Q: How does a small protein hold on to a surface where greasy side chains lie among acidic ones, so that covering the first risks burying the second? That is the problem at this site on chromatin structure-remodeling complex protein BSH, from flowering plants.

The target sequence is MKASASPHSKAPFKFRIPTAENLVPIRLDIEIDGQRFKDAFTWNPSDPDSEVVVFAKRTVKDLKLPPAFITQIAQSIQSQLTEFRSFEGQDMYTGEKIIPIKLDLRVNNTLIKDQFLWDLNNYESDPEEFSRTLCKDLGIDDPEVGPAIAVAIREQLYEIAVQNVASARESRMSKKGRRGFEHVPVSKTGGASVDLVKLFGHRSSVVRKRKDWDIYEPIVDLLSNEEVDALEAKEERTAR

The starting 77-residue minibinder is MSVEKILEFIDVAVEGGFPSPWRFQAFGVSREELLELLRRAAEERPDLEIRARVRESESRGKIWYIVTAKVRPRRRR

Folding the sequences together gives this model.
Amino acid sequence: MKASASPHSKAPFKFRIPTAENLVPIRLDIEIDGQRFKDAFTWNPSDPDSEVVVFAKRTVKDLKLPPAFITQIAQSIQSQLTEFRSFEGQDMYTGEKIIPIKLDLRVNNTLIKDQFLWDLNNYESDPEEFSRTLCKDLGIDDPEVGPAIAVAIREQLYEIAVQNVASARESRMSKKGRRGFEHVPVSKTGGASVDLVKLFGHRSSVVRKRKDWDIYEPIVDLLSNEEVDALEAKEERTAR
Amino acid sequence: MSVEKILEFIDVAVEGGFPSPWRFQAFGVSREELLELLRRAAEERPDLEIRARVRESESRGKIWYIVTAKVRPRRRR
């Protein structure tokens, strides 16, 4: 029958986010008439698309946003779901199975910078539970932080999965064109995933020096309201 | 989870200059088995000092672990 026990070759994987659940990360950043709405969450692509409008209406009502936001929220979610579905059914290959995930986010008054390794071949992995456990380990009490971390992880996994479709397509066309495609994935919604092999090379043996280890510990800061206000004001100036 | 997989995590962290500490998820083993796998992986890399912490988590009725590891070159006298 199949020679699936052999390590000589692997069948390509169909595109999906490589976790226990195939949840799509959605990120909203919408501005209408000087009022800005930002949110990030996950979406089950198996849910009926009619749920998008229901969600948009509930969000606008709950947050007391102007009704014009309903259409923009629904259109943004639908556009992101359409993009995700454009990759379903395509083959993807993982060139490297363990990749870094980088966190650099602010949730309310909490600033988090951290890095960890993710095994793309582990389809039992669970960003949501990992994030809950990470919050316990880091002593983070704000209940909004765990879900935000999970979305950030899924965004990076999604970007890597898309890159792996591009790499699979490139591999079929030409082996000569493979160099350089794995060095920097383009991120539209979060921090960049970095190709460690490209940055440091196969021959770069960089175990961090002892004095540098404390610099790379996770950073979790509780910001004052003044610091948050200053960051938000700076973000508005750069967004204009 | 296997010794070879743990060595792969170590290799990625060391060869790529990934900052310490680093974390990963471990499935399909008991806590005792995981600690033994970590011990065996450390024996394969005597050039490194490896410290690891194992935190249990539960999701969807399954128990799994987050391993947090610090790795540094072993000093010579």

A: The binder lays its first helix across the target's strands, around I98 and L117, and its three strands against a target helix bearing F130, T133 and D137. All structures and binding effects discussed here are computed predictions, not experimental measurements.

Q: Take each mutant against the parent, meaning the best binder so far. What does E15K do?

A: E15, in the first helix, only grazes target S204 and V206. Predicted affinity is essentially unchanged, so the parent stays. The lysine finds no lasting partner, which may be why reversing the charge matters little, although binder V12 gains contact with target L117 and L196.

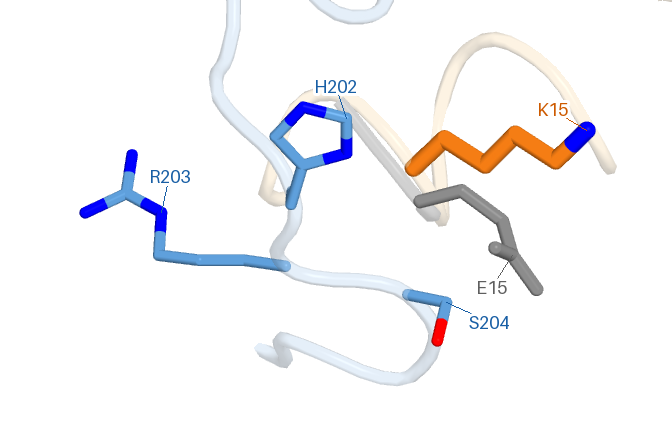
E15K near target H202, R203 and S204, with the old side chain gray, the new one orange and target residues blue. Dashes in these pictures mark polar contacts in a single prediction; the text follows the consensus of the predictions, so the two can differ.

Q: What about F9N together with S59R?

A: F9, in the same helix, rests on target I98, L117 and D119. S59, in the second strand, hydrogen-bonds to target D126 and touches E129. This mutant is predicted to bind worse and is dropped. It has no reliable modelled pose. Losing the ring's hydrophobic cover is a plausible cause, but either mutation could be responsible.

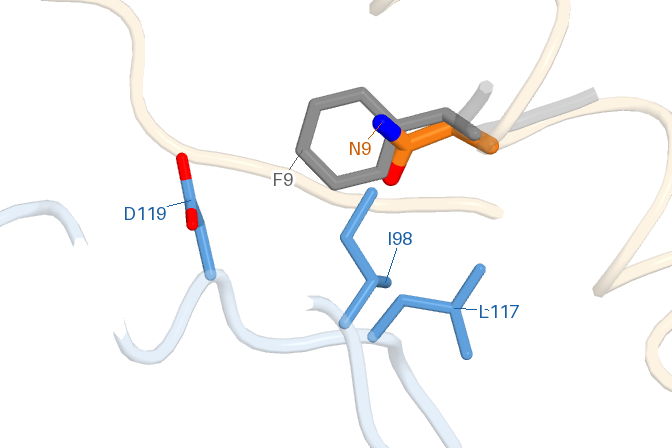
F9N with target I98, L117 and D119.

Q: And I66L, in the third strand?

A: I66 lies against target F130 and T133. The mutation is expected to enhance affinity, and it enters the parent. Leucine keeps both contacts and also reaches target D137. The two side chains are the same size, so branching farther from the backbone probably fits this helix better.

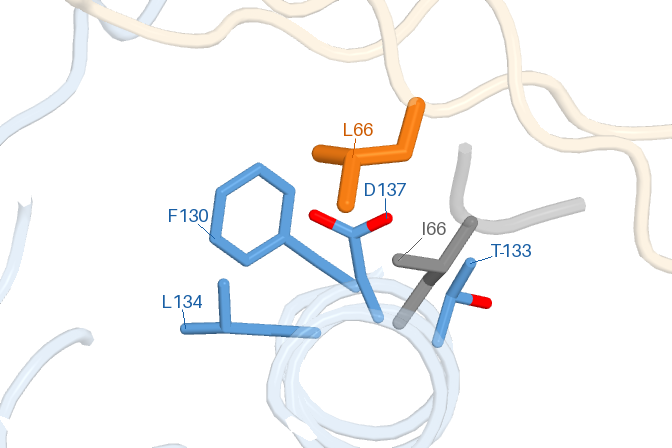
I66L with target F130, T133, L134 and D137.

Q: How does A13L fare?

A: A13, in the first helix, just brushes target L117. Predicted binding is worse, so alanine stays. Leucine makes no more of that contact, while binder F18 loses target P100 and L117. The extra bulk seems to disturb its neighbor's packing.

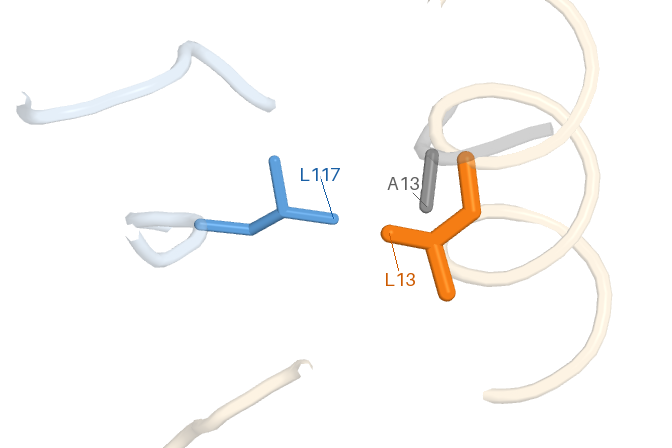
A13L beside target L117, with the old binder laid onto the new pose.

Q: What happens with K5A plus Q25F?

A: K5, in the first helix, forms a salt bridge with target D119, and Q25, in the first strand, touches target F130. The pair is expected to reduce affinity greatly and is discarded. No dependable pose emerges, and the cost cannot be divided between removing a charge and introducing a bulky ring.

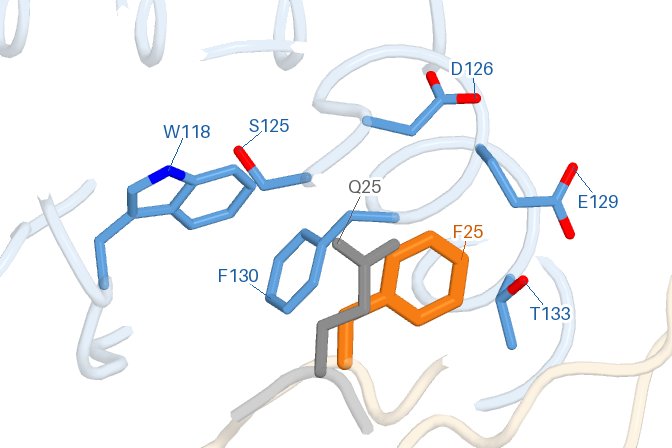
Q25F laid onto the earlier pose, among target W118, S125, D126, E129, F130 and T133.

Q: What does R55Y do in the second strand?

A: R55 lies along target T133, K136 and D137, pairing its charge with D137. The mutant is predicted to bind far worse, and the parent stands. Its placement is uncertain, but a rigid aromatic ring may fit poorly against this stretch of helix.

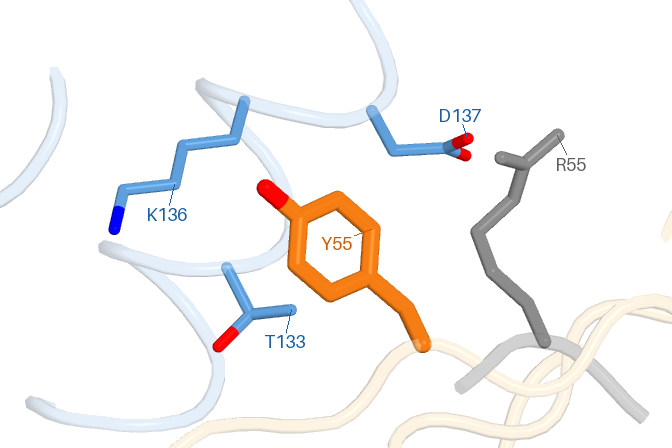
R55Y with target T133, K136 and D137.

Q: And R55L combined with K70D?

A: R55 has those same contacts, and K70, in the third strand, forms a salt bridge with target E217. Together the mutations are expected to enhance affinity, and both are carried forward. L55 sits against target T133 and D137, D70 has no stable partner, and binder L66 loses target D137. With salt bridges given up, the contacts do not explain the gain, and this mutant alone cannot assign the credit.

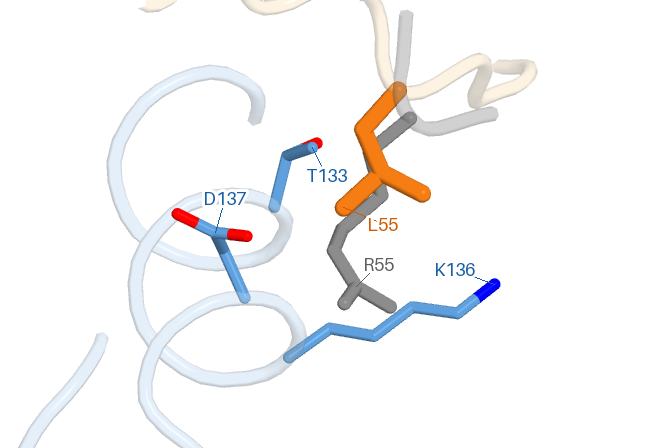
R55L with target T133, K136 and D137.

Q: What if D70K restores the lysine?

A: D70 makes no persistent contact with the target. Reverting it is predicted to make binding far worse, so aspartate stays. There is no trustworthy pose to inspect, but the comparison shows that position 70 matters when L55 is present. An effect on the binder's own charge balance or shape is one possibility.

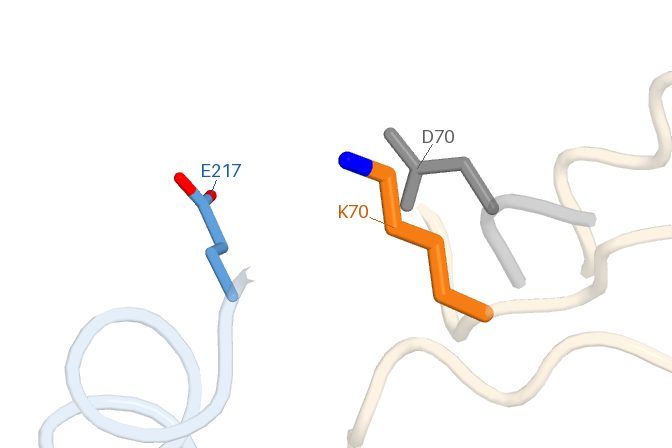
D70K laid onto the earlier pose, near target E217.

Q: How about R23F with P73D?

A: R23, in the first strand, forms salt bridges with target D114 and D137, touches L134, and hydrogen-bonds backbone to backbone with L117. P73, in the third strand, has no regular partner. Affinity is expected to fall, and neither mutation is kept. F23 meets target F116, F130 and L134, while D73 stays unengaged. Binder P21 also loses its backbone hydrogen bond to target Q115. Hydrophobic packing probably cannot replace the arginine's polar network, though P73D may contribute.

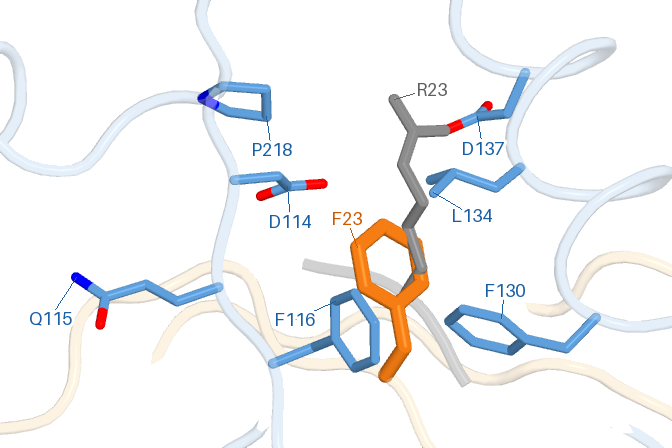
R23F with target D114, Q115, F116, F130, L134 and D137.

Q: What comes of P19V and L55H together?

A: P19, in the loop before the first strand, rests on target Q115 and Y216, and L55 on target T133 and D137. The mutant is predicted to bind worse and is set aside. Valine merely skims target R208, and binder P21 loses its bond to target Q115. Histidine retains the leucine's contacts and adds target K136. That suggests trouble in the loop, without isolating it.

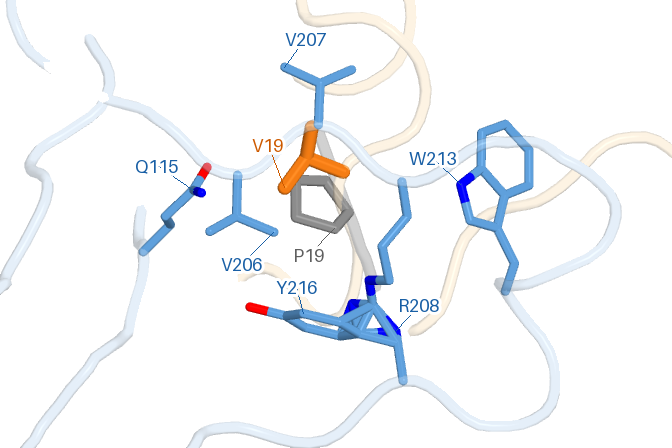
P19V with target Q115, V206, V207, R208, W213 and Y216.

Q: What about R53P, in the second strand?

A: R53 pairs with target D137. Expected affinity stays about level, and the parent is retained. Proline leaves the target largely untouched, and binder P21 loses target E217. The arginine's salt bridge may be dispensable because binder R23 also pairs with D137.

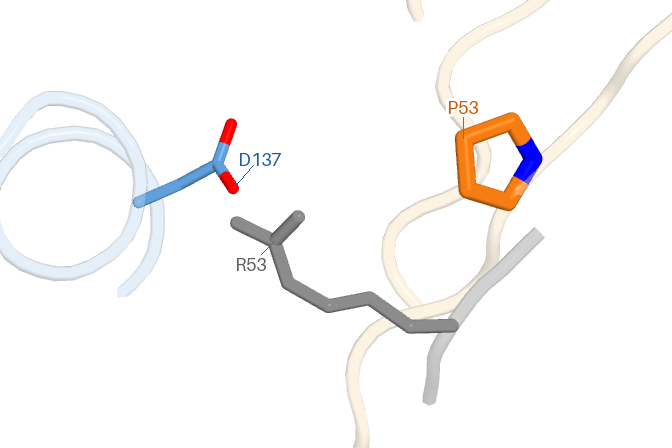
R53P near target D137.

Q: And K5S with E15Y, both in the first helix?

A: K5 bridges to target D119, while E15 has no settled contact. The mutant is predicted to bind about as well as the parent, which stays. Serine grazes target I98, and tyrosine finds no partner. Neither position appears essential, unless their effects cancel.

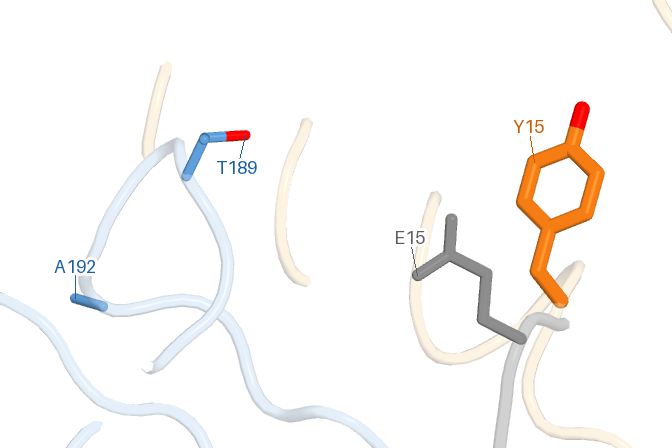
E15Y near target T189 and A192.

Q: What does R60G do?

A: R60, in the loop between the second and third strands, touches target A20 and forms a salt bridge with D126. The mutation is expected to reduce affinity and is not kept. Glycine loses both contacts, and the bond from binder P21 to target Q115 also disappears. The cause might be a more flexible loop rather than the missing charge.

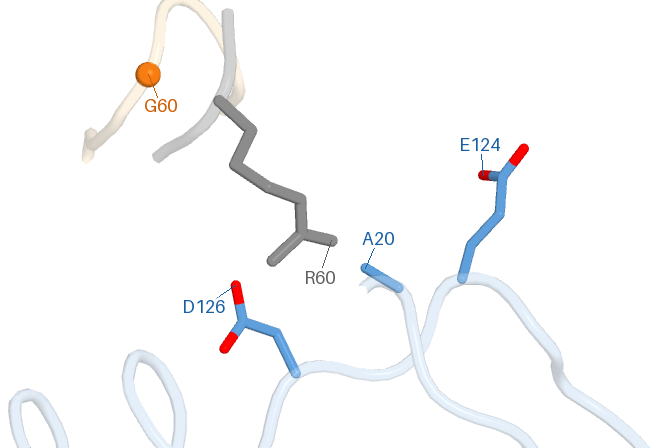
R60G with target A20, E124 and D126.

Q: How does W22G compare?

A: W22, in the first strand, leans on target L117. Binding is predicted to be worse, so tryptophan remains. Glycine hardly reaches L117 and the pose shifts, separating binder P21 from its bond with target Q115 and binder R23 from its bridge with target D137. The large ring probably helps hold this strand in position.

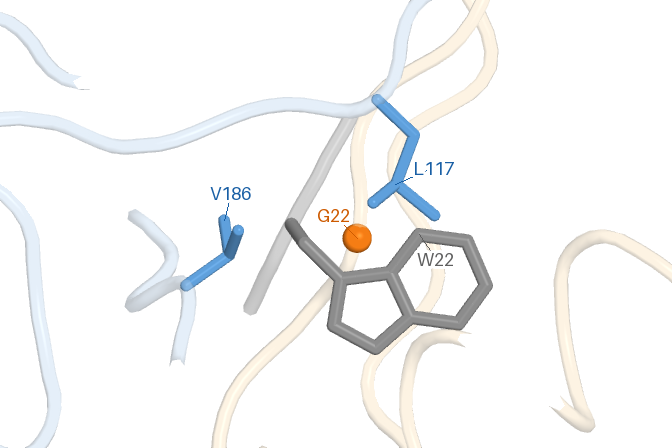
W22G near target L117 and V186, with the old binder laid onto the new pose.

Q: And L66S?

A: L66 covers target F130 and T133. A large drop in affinity is expected, and leucine stays. Serine touches only T133, and although binder P73 gains target V207, binder P21 loses its bond to target Q115. A small polar group likely leaves the hydrophobic patch at F130 poorly covered.

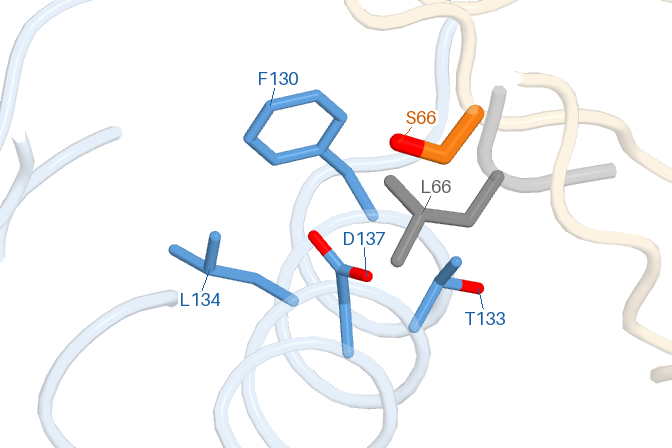
L66S with target F130, T133, L134 and D137.

Q: What happens with R60E?

A: The parent's arginine still touches target A20 and pairs with D126. Predicted binding hardly changes, and the mutation is not adopted. Glutamate has no lasting partner, and binder K62 loses its bridge to target E124, but binder E58 gains a backbone hydrogen bond to target R132. Set beside R60G, this suggests that the loop tolerates losing the positive charge better than it tolerates glycine.

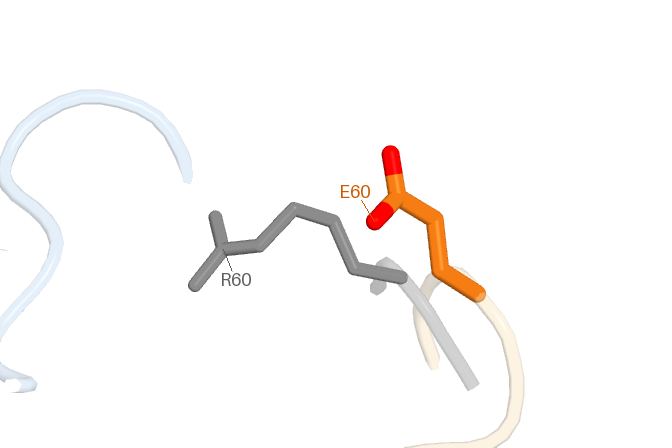
R60E with the old binder laid onto the new pose and no target residue close enough to draw.

Q: What does P19L do on its own?

A: P19 sits against target Q115 and Y216, in the loop leading into the first strand. Leucine there is expected to reduce affinity, so proline stays. The new side chain meets target V206 instead, while binder F18 loses target F116 and binder P21 loses its backbone bond to target Q115. The mutant carrying P19V loses that bond too, so proline's constrained backbone probably helps line the loop up with the target's strand.

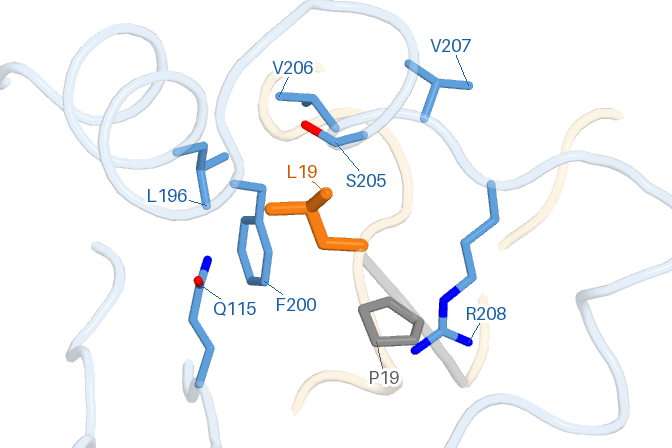
P19L with target Q115, L196, F200, S205, V206, V207 and R208.

Q: What about F18V?

A: F18, in the same loop, spreads over target P100, K102, Q115, F116 and L117. The mutant is predicted to bind better and becomes the parent. Valine keeps L117 and meets target F200, while binder W64 gains target D126 and binder L66 regains target D137. Binder S57 and S59 lose some packing against target T133 and E129. A compact hydrophobic side chain may let the whole binder settle more comfortably, despite touching less itself.

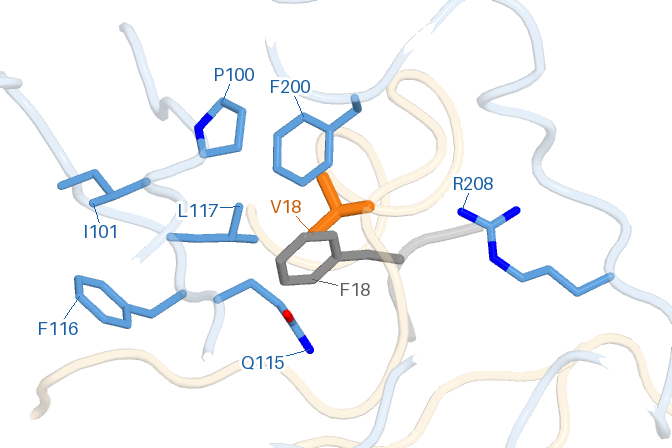
F18V with target P100, I101, Q115, F116, L117, F200 and R208.

Q: Which binder ranks highest overall?

A: The one carrying F18V, R55L, I66L and K70D. It is predicted to bind far better than the starting minibinder, and its interface is modelled with confidence.

Its sequence is MSVEKILEFIDVAVEGGVPSPWRFQAFGVSREELLELLRRAAEERPDLEIRARVLESESRGKIWYLVTADVRPRRRR

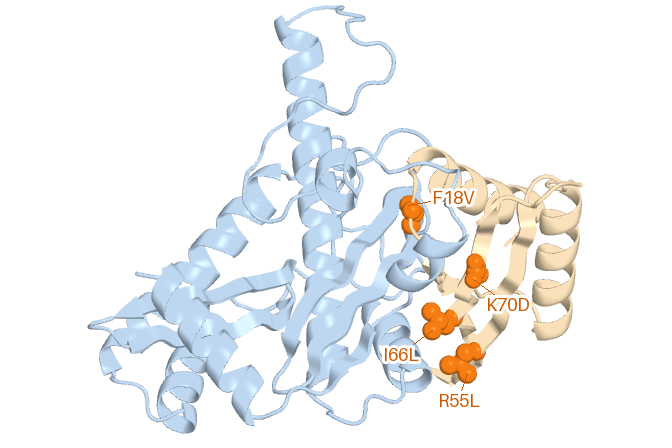
The whole final complex, with the target pale blue, the binder pale orange and the side chains that differ from the start as orange spheres.

Q: So what does this target want from a binder?

A: The predictions favor hydrophobic cover over two patches, with a polar anchor between them. On the target's strands, binder F9 and V12 cover target I98, while binder F9, V18 and W22 gather around target L117. Fit seems to count for more than bulk here: valine is preferred to phenylalanine at 18 and alanine to leucine at 13, yet tryptophan does better than glycine at 22. On the target's helix, leucine at binder position 66 covers target F130 and is favored over isoleucine, and strongly over serine.

Between the patches, binder R23 pairs with target D114 and D137 and bonds through its backbone to target Q115 and L117. The predictions favor keeping it, along with the proline at 19 that appears to position the preceding loop. They also favor leucine at 55 together with aspartate at 70, although that aspartate has no lasting target partner.

The changes to avoid are glycine at 22 or 60, a small polar residue at 66, leucine at 13 or 19, tyrosine at 55, and lysine at 70 alongside L55. F9N, R23F and Q25F are suspect too, though each appears only with a second mutation. The salt bridges from binder K5, R53 and R60 look dispensable, and position 15 tolerates quite different side chains, so the predictions favor snug packing and a well-held backbone over matching every acid on the target with a positive charge.